Fitting a minibinder to a Sphaerisporangium I36 protein

A phenylalanine sits in a surface loop of our target, with a methionine on one side and a tyrosine and an arginine on the other. The target is a Sphaerisporangium protein of peptidase inhibitor family I36, and its intended partner is a helical minibinder of 79 residues.

Target sequence: MSARRLTQALTAALITGAAVLTVTPANAMAPDDCAPGKICAWSEMFYRGKMAVLPAGAGCVNTEFPVYSMYNTYGTPGIPAVALMYTGRNCTGTLLFNVGPKERYPAFPAPALSAMLAW

Starting binder: DKDIKMPLKMVRKFINKPEVQKKLKENGLTPEEFYETAKEVFEESAATGDYELASKVMFAVVENNPDEAIKLVKEKIAQ

Predicted structure:
Amino acid sequence: MSARRLTQALTAALITGAAVLTVTPANAMAPDDCAPGKICAWSEMFYRGKMAVLPAGAGCVNTEFPVYSMYNTYGTPGIPAVALMYTGRNCTGTLLFNVGPKERYPAFPAPALSAMLAW
Amino acid sequence: DKDIKMPLKMVRKFINKPEVQKKLKENGLTPEEFYETAKEVFEESAATGDYELASKVMFAVVENNPDEAIKLVKEKIAQ
């Protein structure tokens, strides 16, 4: 009777403890959610919210959402994929940033609505 | 930390605006108190990986919304 109760308590504690110990904190996500060699844009500051991959070298594209943070993970020497981020659609308005390889911008001073994706 | 330095420069520009300083005074905050609280928010976010409050503060700053920015900072101070 006592051995069975101790076994059940240990099993329950181990299951609860193991589940808690194996849960990854939310801090393991962005900007590390941006796959290597990608240009990533987020709908919120600090790499939060919706994430989109911007197609390197695609010329001018309108973003799916207003962009407030970005990470360009390009690191291939001799391939300088760049994103020029604009406040208007169709690459109009103010140029906010030229986001080059390995650069990240946690907070845009205005929402970006389009990107010129150049090599 | 590079994820904090740029946001703090943006906060400094924000609190230097006359309309923001007026709102801060009306709410019993100095520009320095606001700045140091925002810095604490950003540092805690970097330590925990939880940027929810930091993102809301910076969004209010960027949108030039001192009422919301002050509300968020006062809530942080009350913790």

Nothing here is measured in a lab: every structure and every outcome is a computed prediction.

That phenylalanine is the target's F46, and binder residues P7, F42, Y51, A54 and M58 start out gathered around it. The binder's first helix also meets the target from R104 to P109, while its fourth helix reaches M45 and Y68. Each step changes the parent sequence, meaning the best binder so far.

Step 1. How does predicted affinity respond to P to L at position 7 together with V to F at position 62?

Prediction: It rises sharply, and both changes enter the parent sequence. In helix 1, L7 keeps proline's contacts with the target's F46 and P106 and adds M29. In helix 4, F62 keeps valine's contacts with the target's M45 and P109 and adds A107 and F108. The binder shifts, its K2 gaining a hydrogen bond to the backbone of target K102 and its M10 leaving A107 and P109. The larger side chains probably bury more nonpolar surface, though neither can be credited alone.

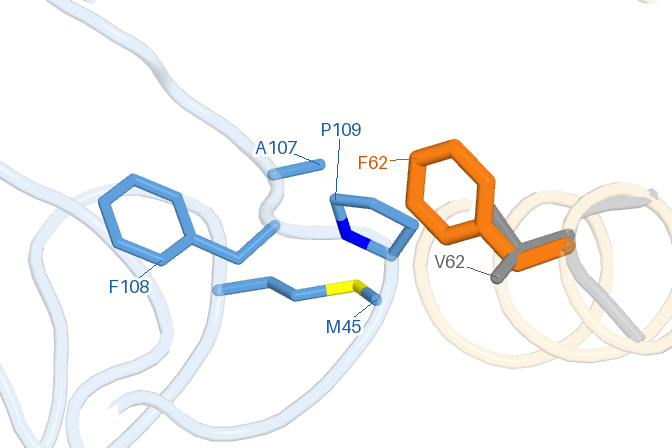
V to F at position 62, with the old binder laid onto the new pose, the old side chain gray, the new one orange, and target M45, A107, F108 and P109 blue. Each close-up shows one of several predicted models, with close polar atoms joined by dashes; the text goes by what most predictions agree on, which may be fewer bonds.

Step 2. If we swap D to Y at position 1 and F to I at position 59, does the binder hold on any differently?

Prediction: Yes, it loses much of its hold, so the parent stays. There, D1 grazes the target's A26 to M29 stretch and F59 rests against target M45 and Y68. The variant cannot be placed reliably, so contacts cannot say which change is responsible.

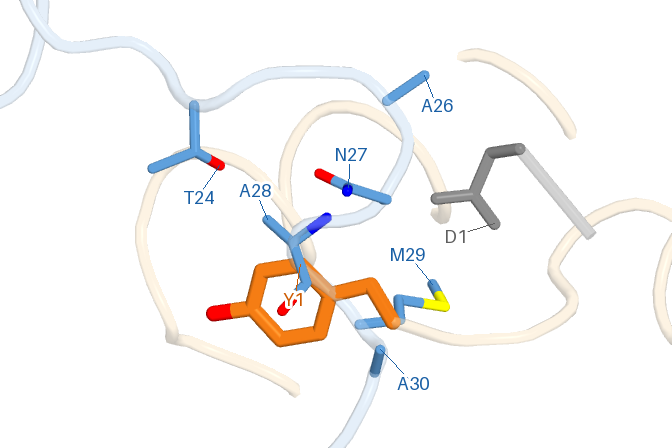
D to Y at position 1, overlaid on the parent's pose, near target A26 to A30.

Step 3. How does A to G at position 54 look for binding?

Prediction: Poor; binding deteriorates greatly, and alanine stays. A54, in helix 4, touches the target's F46, while the variant has no dependable pose. Glycine removes the methyl group and tends to destabilize helices, and either effect could matter.

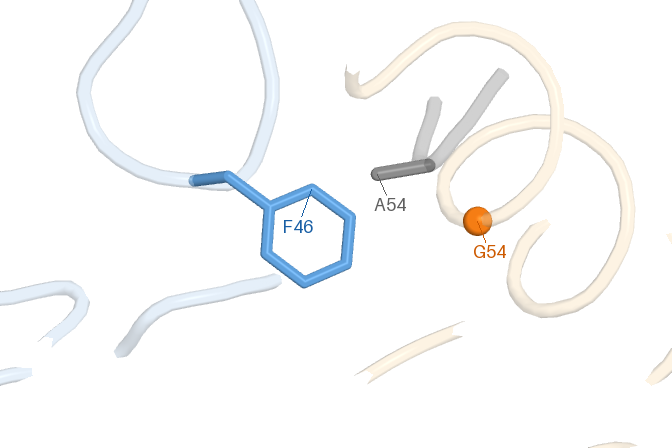
A to G at position 54, beside target F46.

Step 4. With D to F at position 3 and Y to M at position 51, is binding tightened or loosened?

Prediction: Greatly loosened, and both changes are dropped. The parent's D3 hydrogen bonds to target Y47 and forms a salt bridge with R104, while its Y51 lies against target M29, F46 and R48. Phenylalanine can make neither polar link, a plausible cost, but the changes are combined and the new pose is uncertain.

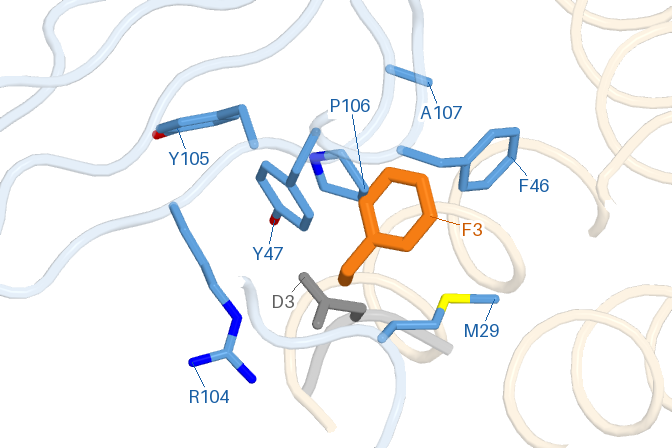
D to F at position 3, overlaid on the parent's pose, near target M29, Y47, R104 and P106.

Step 5. Is F to K at position 59 worth making?

Prediction: Probably not; binding is expected to fall, so F59 stays. Its ring meets the target's M45 and Y68, whereas lysine only brushes M45. The binder also shifts, and new contacts from its M6 to target P106 and its S55 to target F46 apparently do not compensate.

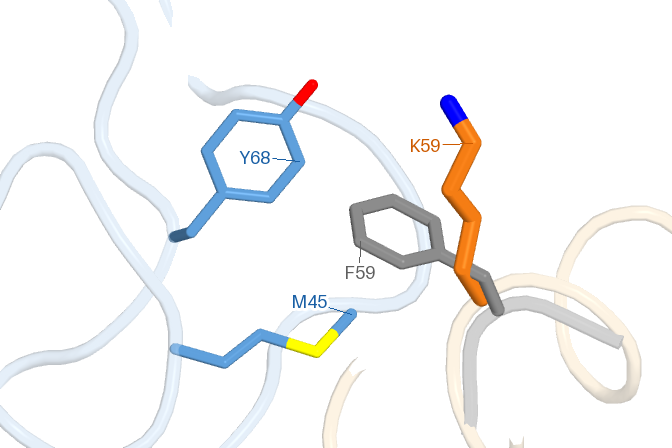
F to K at position 59, beside target M45 and Y68.

Step 6. Does the variant with M to W at position 6 retain less affinity than the parent sequence?

Prediction: No, it holds more, and W6 joins the parent sequence. Methionine touches only the target's Y105, while tryptophan spreads from helix 1 across F97, Y105, P106 and A107. Its broad ring system likely suits this aromatic, largely nonpolar patch. The binder's D1 also gains a hydrogen bond to the backbone of target M29.

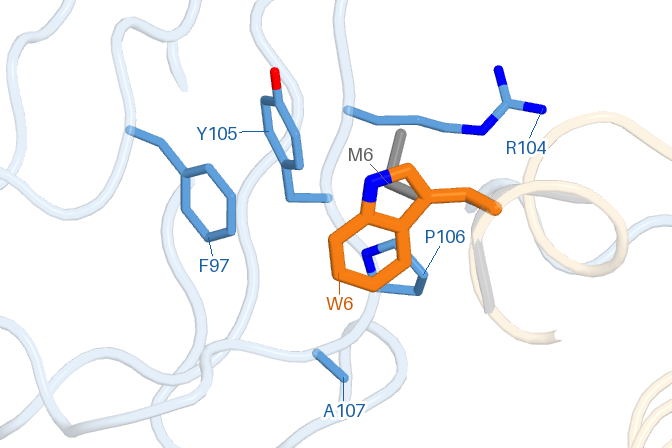
M to W at position 6, with target F97 and R104 to A107.

Step 7. What happens to predicted affinity with F to L at position 42?

Prediction: It falls, and F42 stays. This helix 3 phenylalanine only skims the target's M29, whereas leucine settles against both M29 and F46. The contacts do not explain the loss, a reminder that touching more of the target need not improve a design.

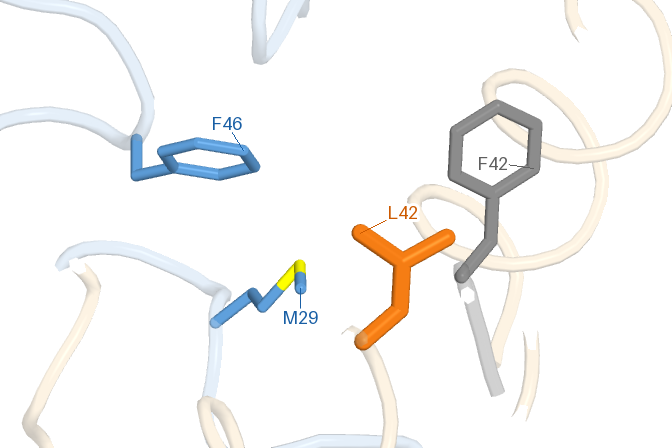
F to L at position 42, beside target M29 and F46.

Step 8. If we swap F to E at position 42, does the binder's hold change?

Prediction: Yes, it weakens greatly, and the parent is kept. Glutamate grazes target F46 instead of M29, and the binder's D1, I4 and L7 all lose their contacts with M29. Since leucine also fares worse, the ring may help shape the binder, a job easily missed when looking only across the interface.

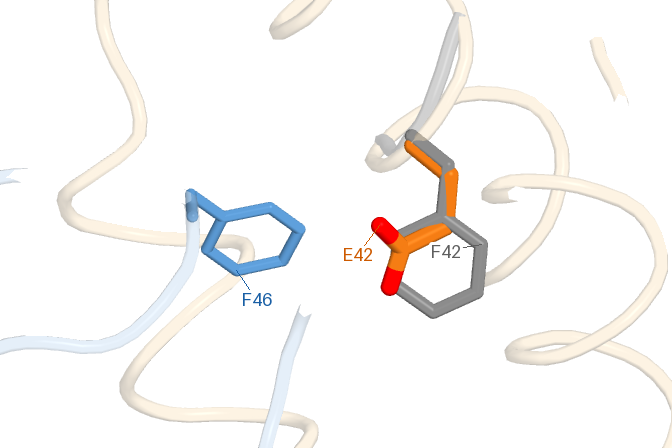
F to E at position 42, with the old binder laid onto the new pose, near target F46.

Step 9. How does F to I at position 62 look for binding?

Prediction: Poor; binding drops steeply, so F62 remains. Isoleucine keeps the target's M45 and P109 and picks up Y68, but gives up A107 and F108. The binder's M10 returns to A107 and P109 without rescuing the result. A shorter, branched side chain seems unable to span the patch as the ring does.

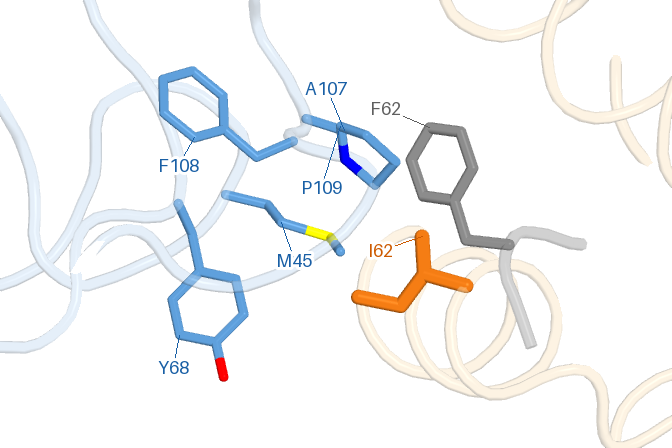
F to I at position 62, among target M45, Y68, A107, F108 and P109.

Step 10. With D to E at position 3, is binding tightened or loosened?

Prediction: Much loosened, by the look of it, and D3 stays. Glutamate preserves the hydrogen bond to target Y47 and the salt bridge with R104, but loses a hydrogen bond to the A30 backbone and the close fit against R104. The charge is unchanged, so side chain length appears to matter here.

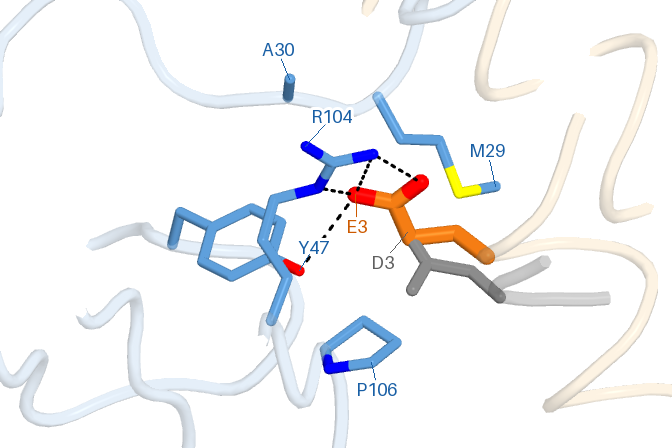
D to E at position 3, among target M29, A30, Y47, R104 and P106.

Step 11. Is it worth combining D to Q at position 1 with A to F at position 46?

Prediction: Probably not; binding is expected to fall, and neither is kept. Q1 loses the hydrogen bond to the target's M29 backbone. The binder's residue 46, in helix 3, trades contact with target N27 for the target's own F46. Binder D3, I4 and L7 also come away from M29, a likely cost that could stem from either change.

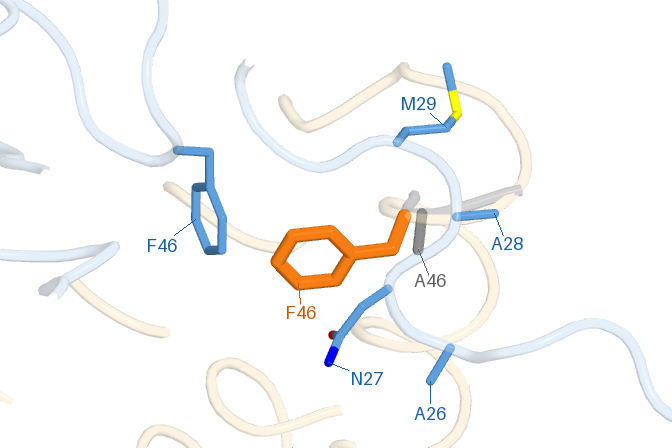
A to F at binder position 46, near target A26 to M29 and target F46.

Step 12. Does the variant with D to K at position 1 and D to N at position 3 retain less affinity than the parent sequence?

Prediction: Yes, far less, so both aspartates stay. No trustworthy pose emerges. Asparagine cannot reproduce D3's salt bridge with target R104, and lysine reverses the charge of the residue bonded to target M29. Either could contribute.

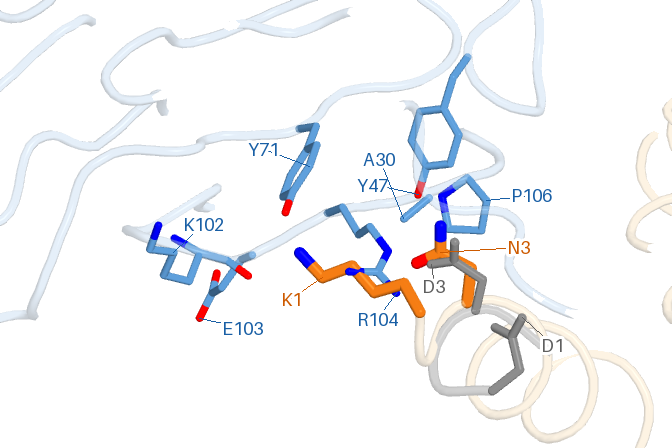
D to K at position 1 and D to N at position 3, overlaid on the parent's pose, near target A30, Y47, K102 and R104.

Step 13. How does predicted affinity respond to D to Y at position 1 plus L to F at position 7?

Prediction: It falls a long way, and the parent stands. There, D1 bonds to the target's M29 backbone and L7 fits among target M29, F46 and P106. A ring might crowd that space, but with paired changes and an unresolved pose, this is conjecture.

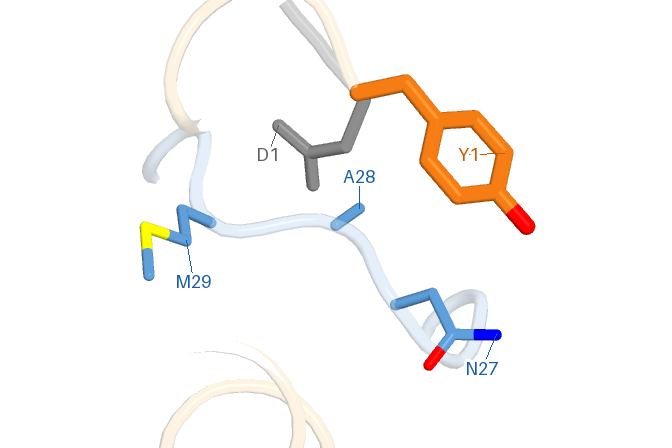
D to Y at position 1, overlaid on the parent's pose, near target N27, A28 and M29.

Step 14. If we swap F to R at position 59, does the binder hold on any differently?

Prediction: Not really; it holds about as before, and the parent keeps F59. Like lysine, arginine loses target Y68 and only brushes M45, so the ring's contacts seem dispensable. Lysine's poorer result may instead reflect its shifted pose.

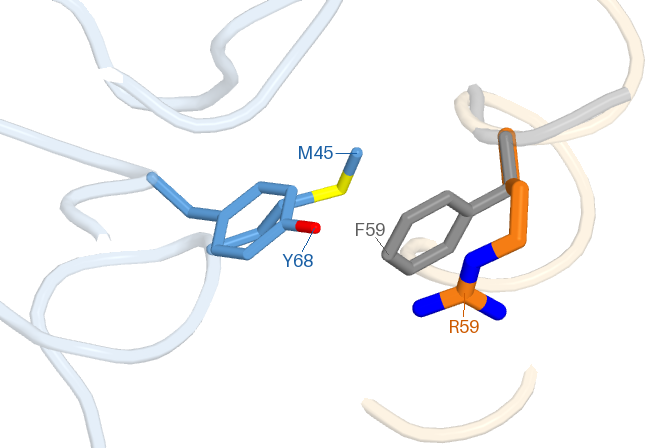
F to R at position 59, beside target M45 and Y68.

Step 15. How does E to R at position 43 with F to L at position 62 look for binding?

Prediction: Poor; binding deteriorates badly, and both are discarded. Leucine keeps the target's A107 and P109 but loses M45 and F108, while neither residue at position 43 has a lasting target contact. The partial coverage echoes isoleucine at 62, although the charge reversal in helix 3 could also matter.

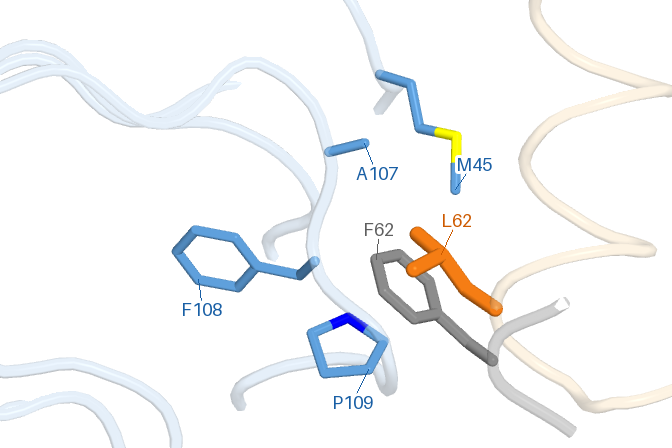
F to L at position 62, among target M45, A107, F108 and P109.

Step 16. With E to M at position 43 and M to Y at position 58, is binding tightened or loosened?

Prediction: Severely loosened, leaving the parent unchanged. Its M58, in helix 4, leans on target M45, and its E43 makes no consistent contact. Rigid tyrosine may not fit where flexible methionine does, but the variant's placement is too uncertain to assign a cause.

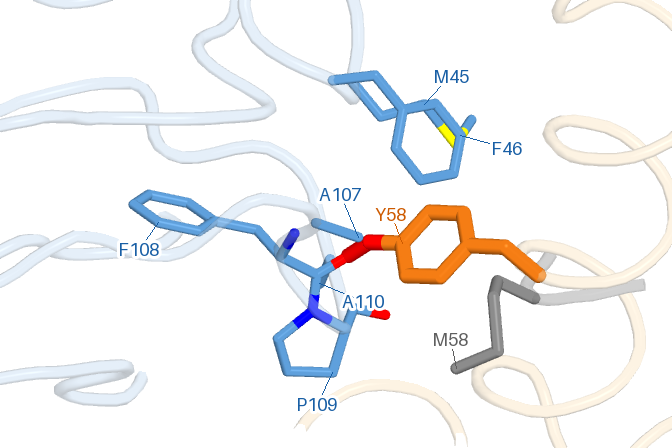
M to Y at position 58, near target M45, F46 and A107 to A110.

Step 17. Is D to R at position 1 with G to A at position 49 worth making?

Prediction: Probably not; a large fall in binding is expected, and neither carries forward. The parent's D1 bonds to target M29, and its G49 sits in a loop just within reach of target R48. Charge reversal or a strained loop could be responsible, but there is no reliable pose to check.

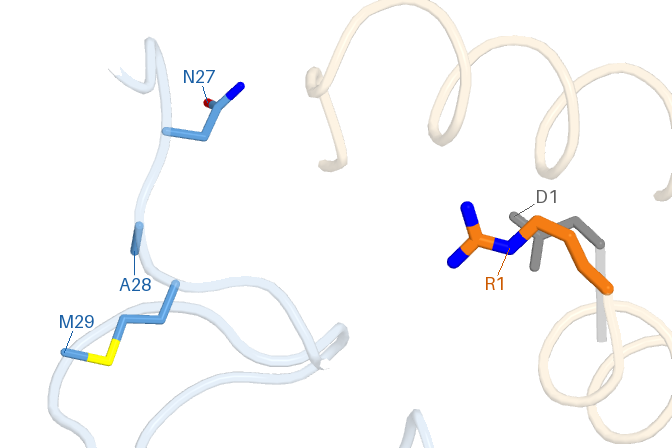
D to R at position 1, near target N27, A28 and M29.

Step 18. Does the variant with Y to G at position 51 retain less affinity than the parent sequence?

Prediction: Yes, it retains less, so Y51 stays. The loop tyrosine covers target M29, F46 and R48, while glycine scarcely reaches F46 and R48. The binder's D1 and I4 also lose M29. New hydrogen bonds from binder S45 to R48 may partly offset the missing ring.

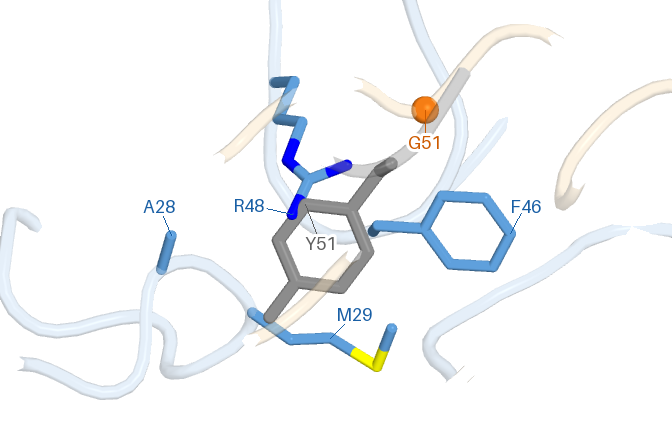
Y to G at position 51, near target A28, M29, F46 and R48.

Step 19. What happens to predicted affinity with D to K at position 1 and K to W at position 2?

Prediction: It falls sharply, and the parent is retained. There, D1 bonds to the target's M29 backbone, and K2 bonds to the target's K102 backbone while lying against R104 despite their like charges. Both links may be disrupted, but the variant has no settled pose to show it.

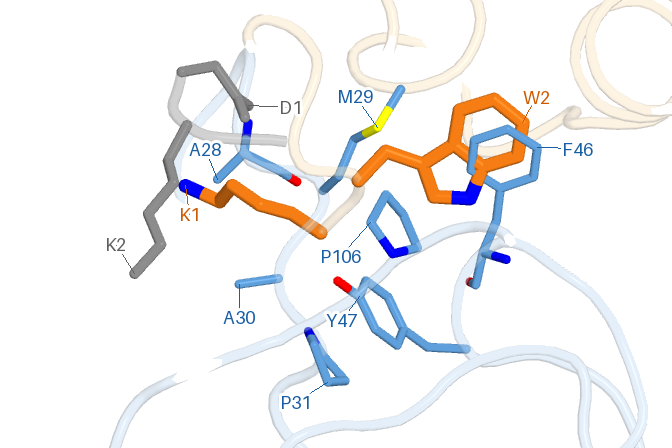
D to K at position 1 and K to W at position 2, overlaid on the parent's pose, near target M29, F46, Y47 and P106.

The best design overall comes from step 6 and is predicted to bind far better than the start. It carries M to W at position 6, P to L at position 7 and V to F at position 62.

Final binder: DKDIKWLLKMVRKFINKPEVQKKLKENGLTPEEFYETAKEVFEESAATGDYELASKVMFAVFENNPDEAIKLVKEKIAQ

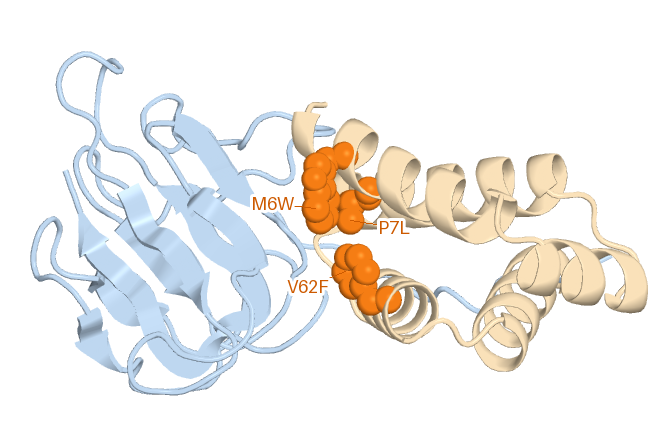
The final complex, with the target pale blue, the binder pale orange and side chains that differ from the start as orange spheres.

So what does this target want? The predictions favor large nonpolar side chains matched to their patches: tryptophan at binder position 6 over target F97 and Y105 to A107, and phenylalanine at 62 spanning target M45 and A107 to P109. Leucine at 7 fits among target M29, F46 and P106, though its benefit is never isolated. Around target F46, the predictions favor keeping the binder's Y51 and A54, and they prefer F42 despite its slight direct contact.

At the polar end, they favor aspartate at position 3, linking target A30, Y47 and R104, where even glutamate is a poor substitute. Keeping the binder's D1, K2 and M58 is prudent, although each is only altered alongside another change. Position 59 accepts arginine but fares worse with lysine. The predictions argue against shrinking position 62, lengthening position 3 or removing its charge, replacing the ring at 42, and putting glycine at 51 or 54.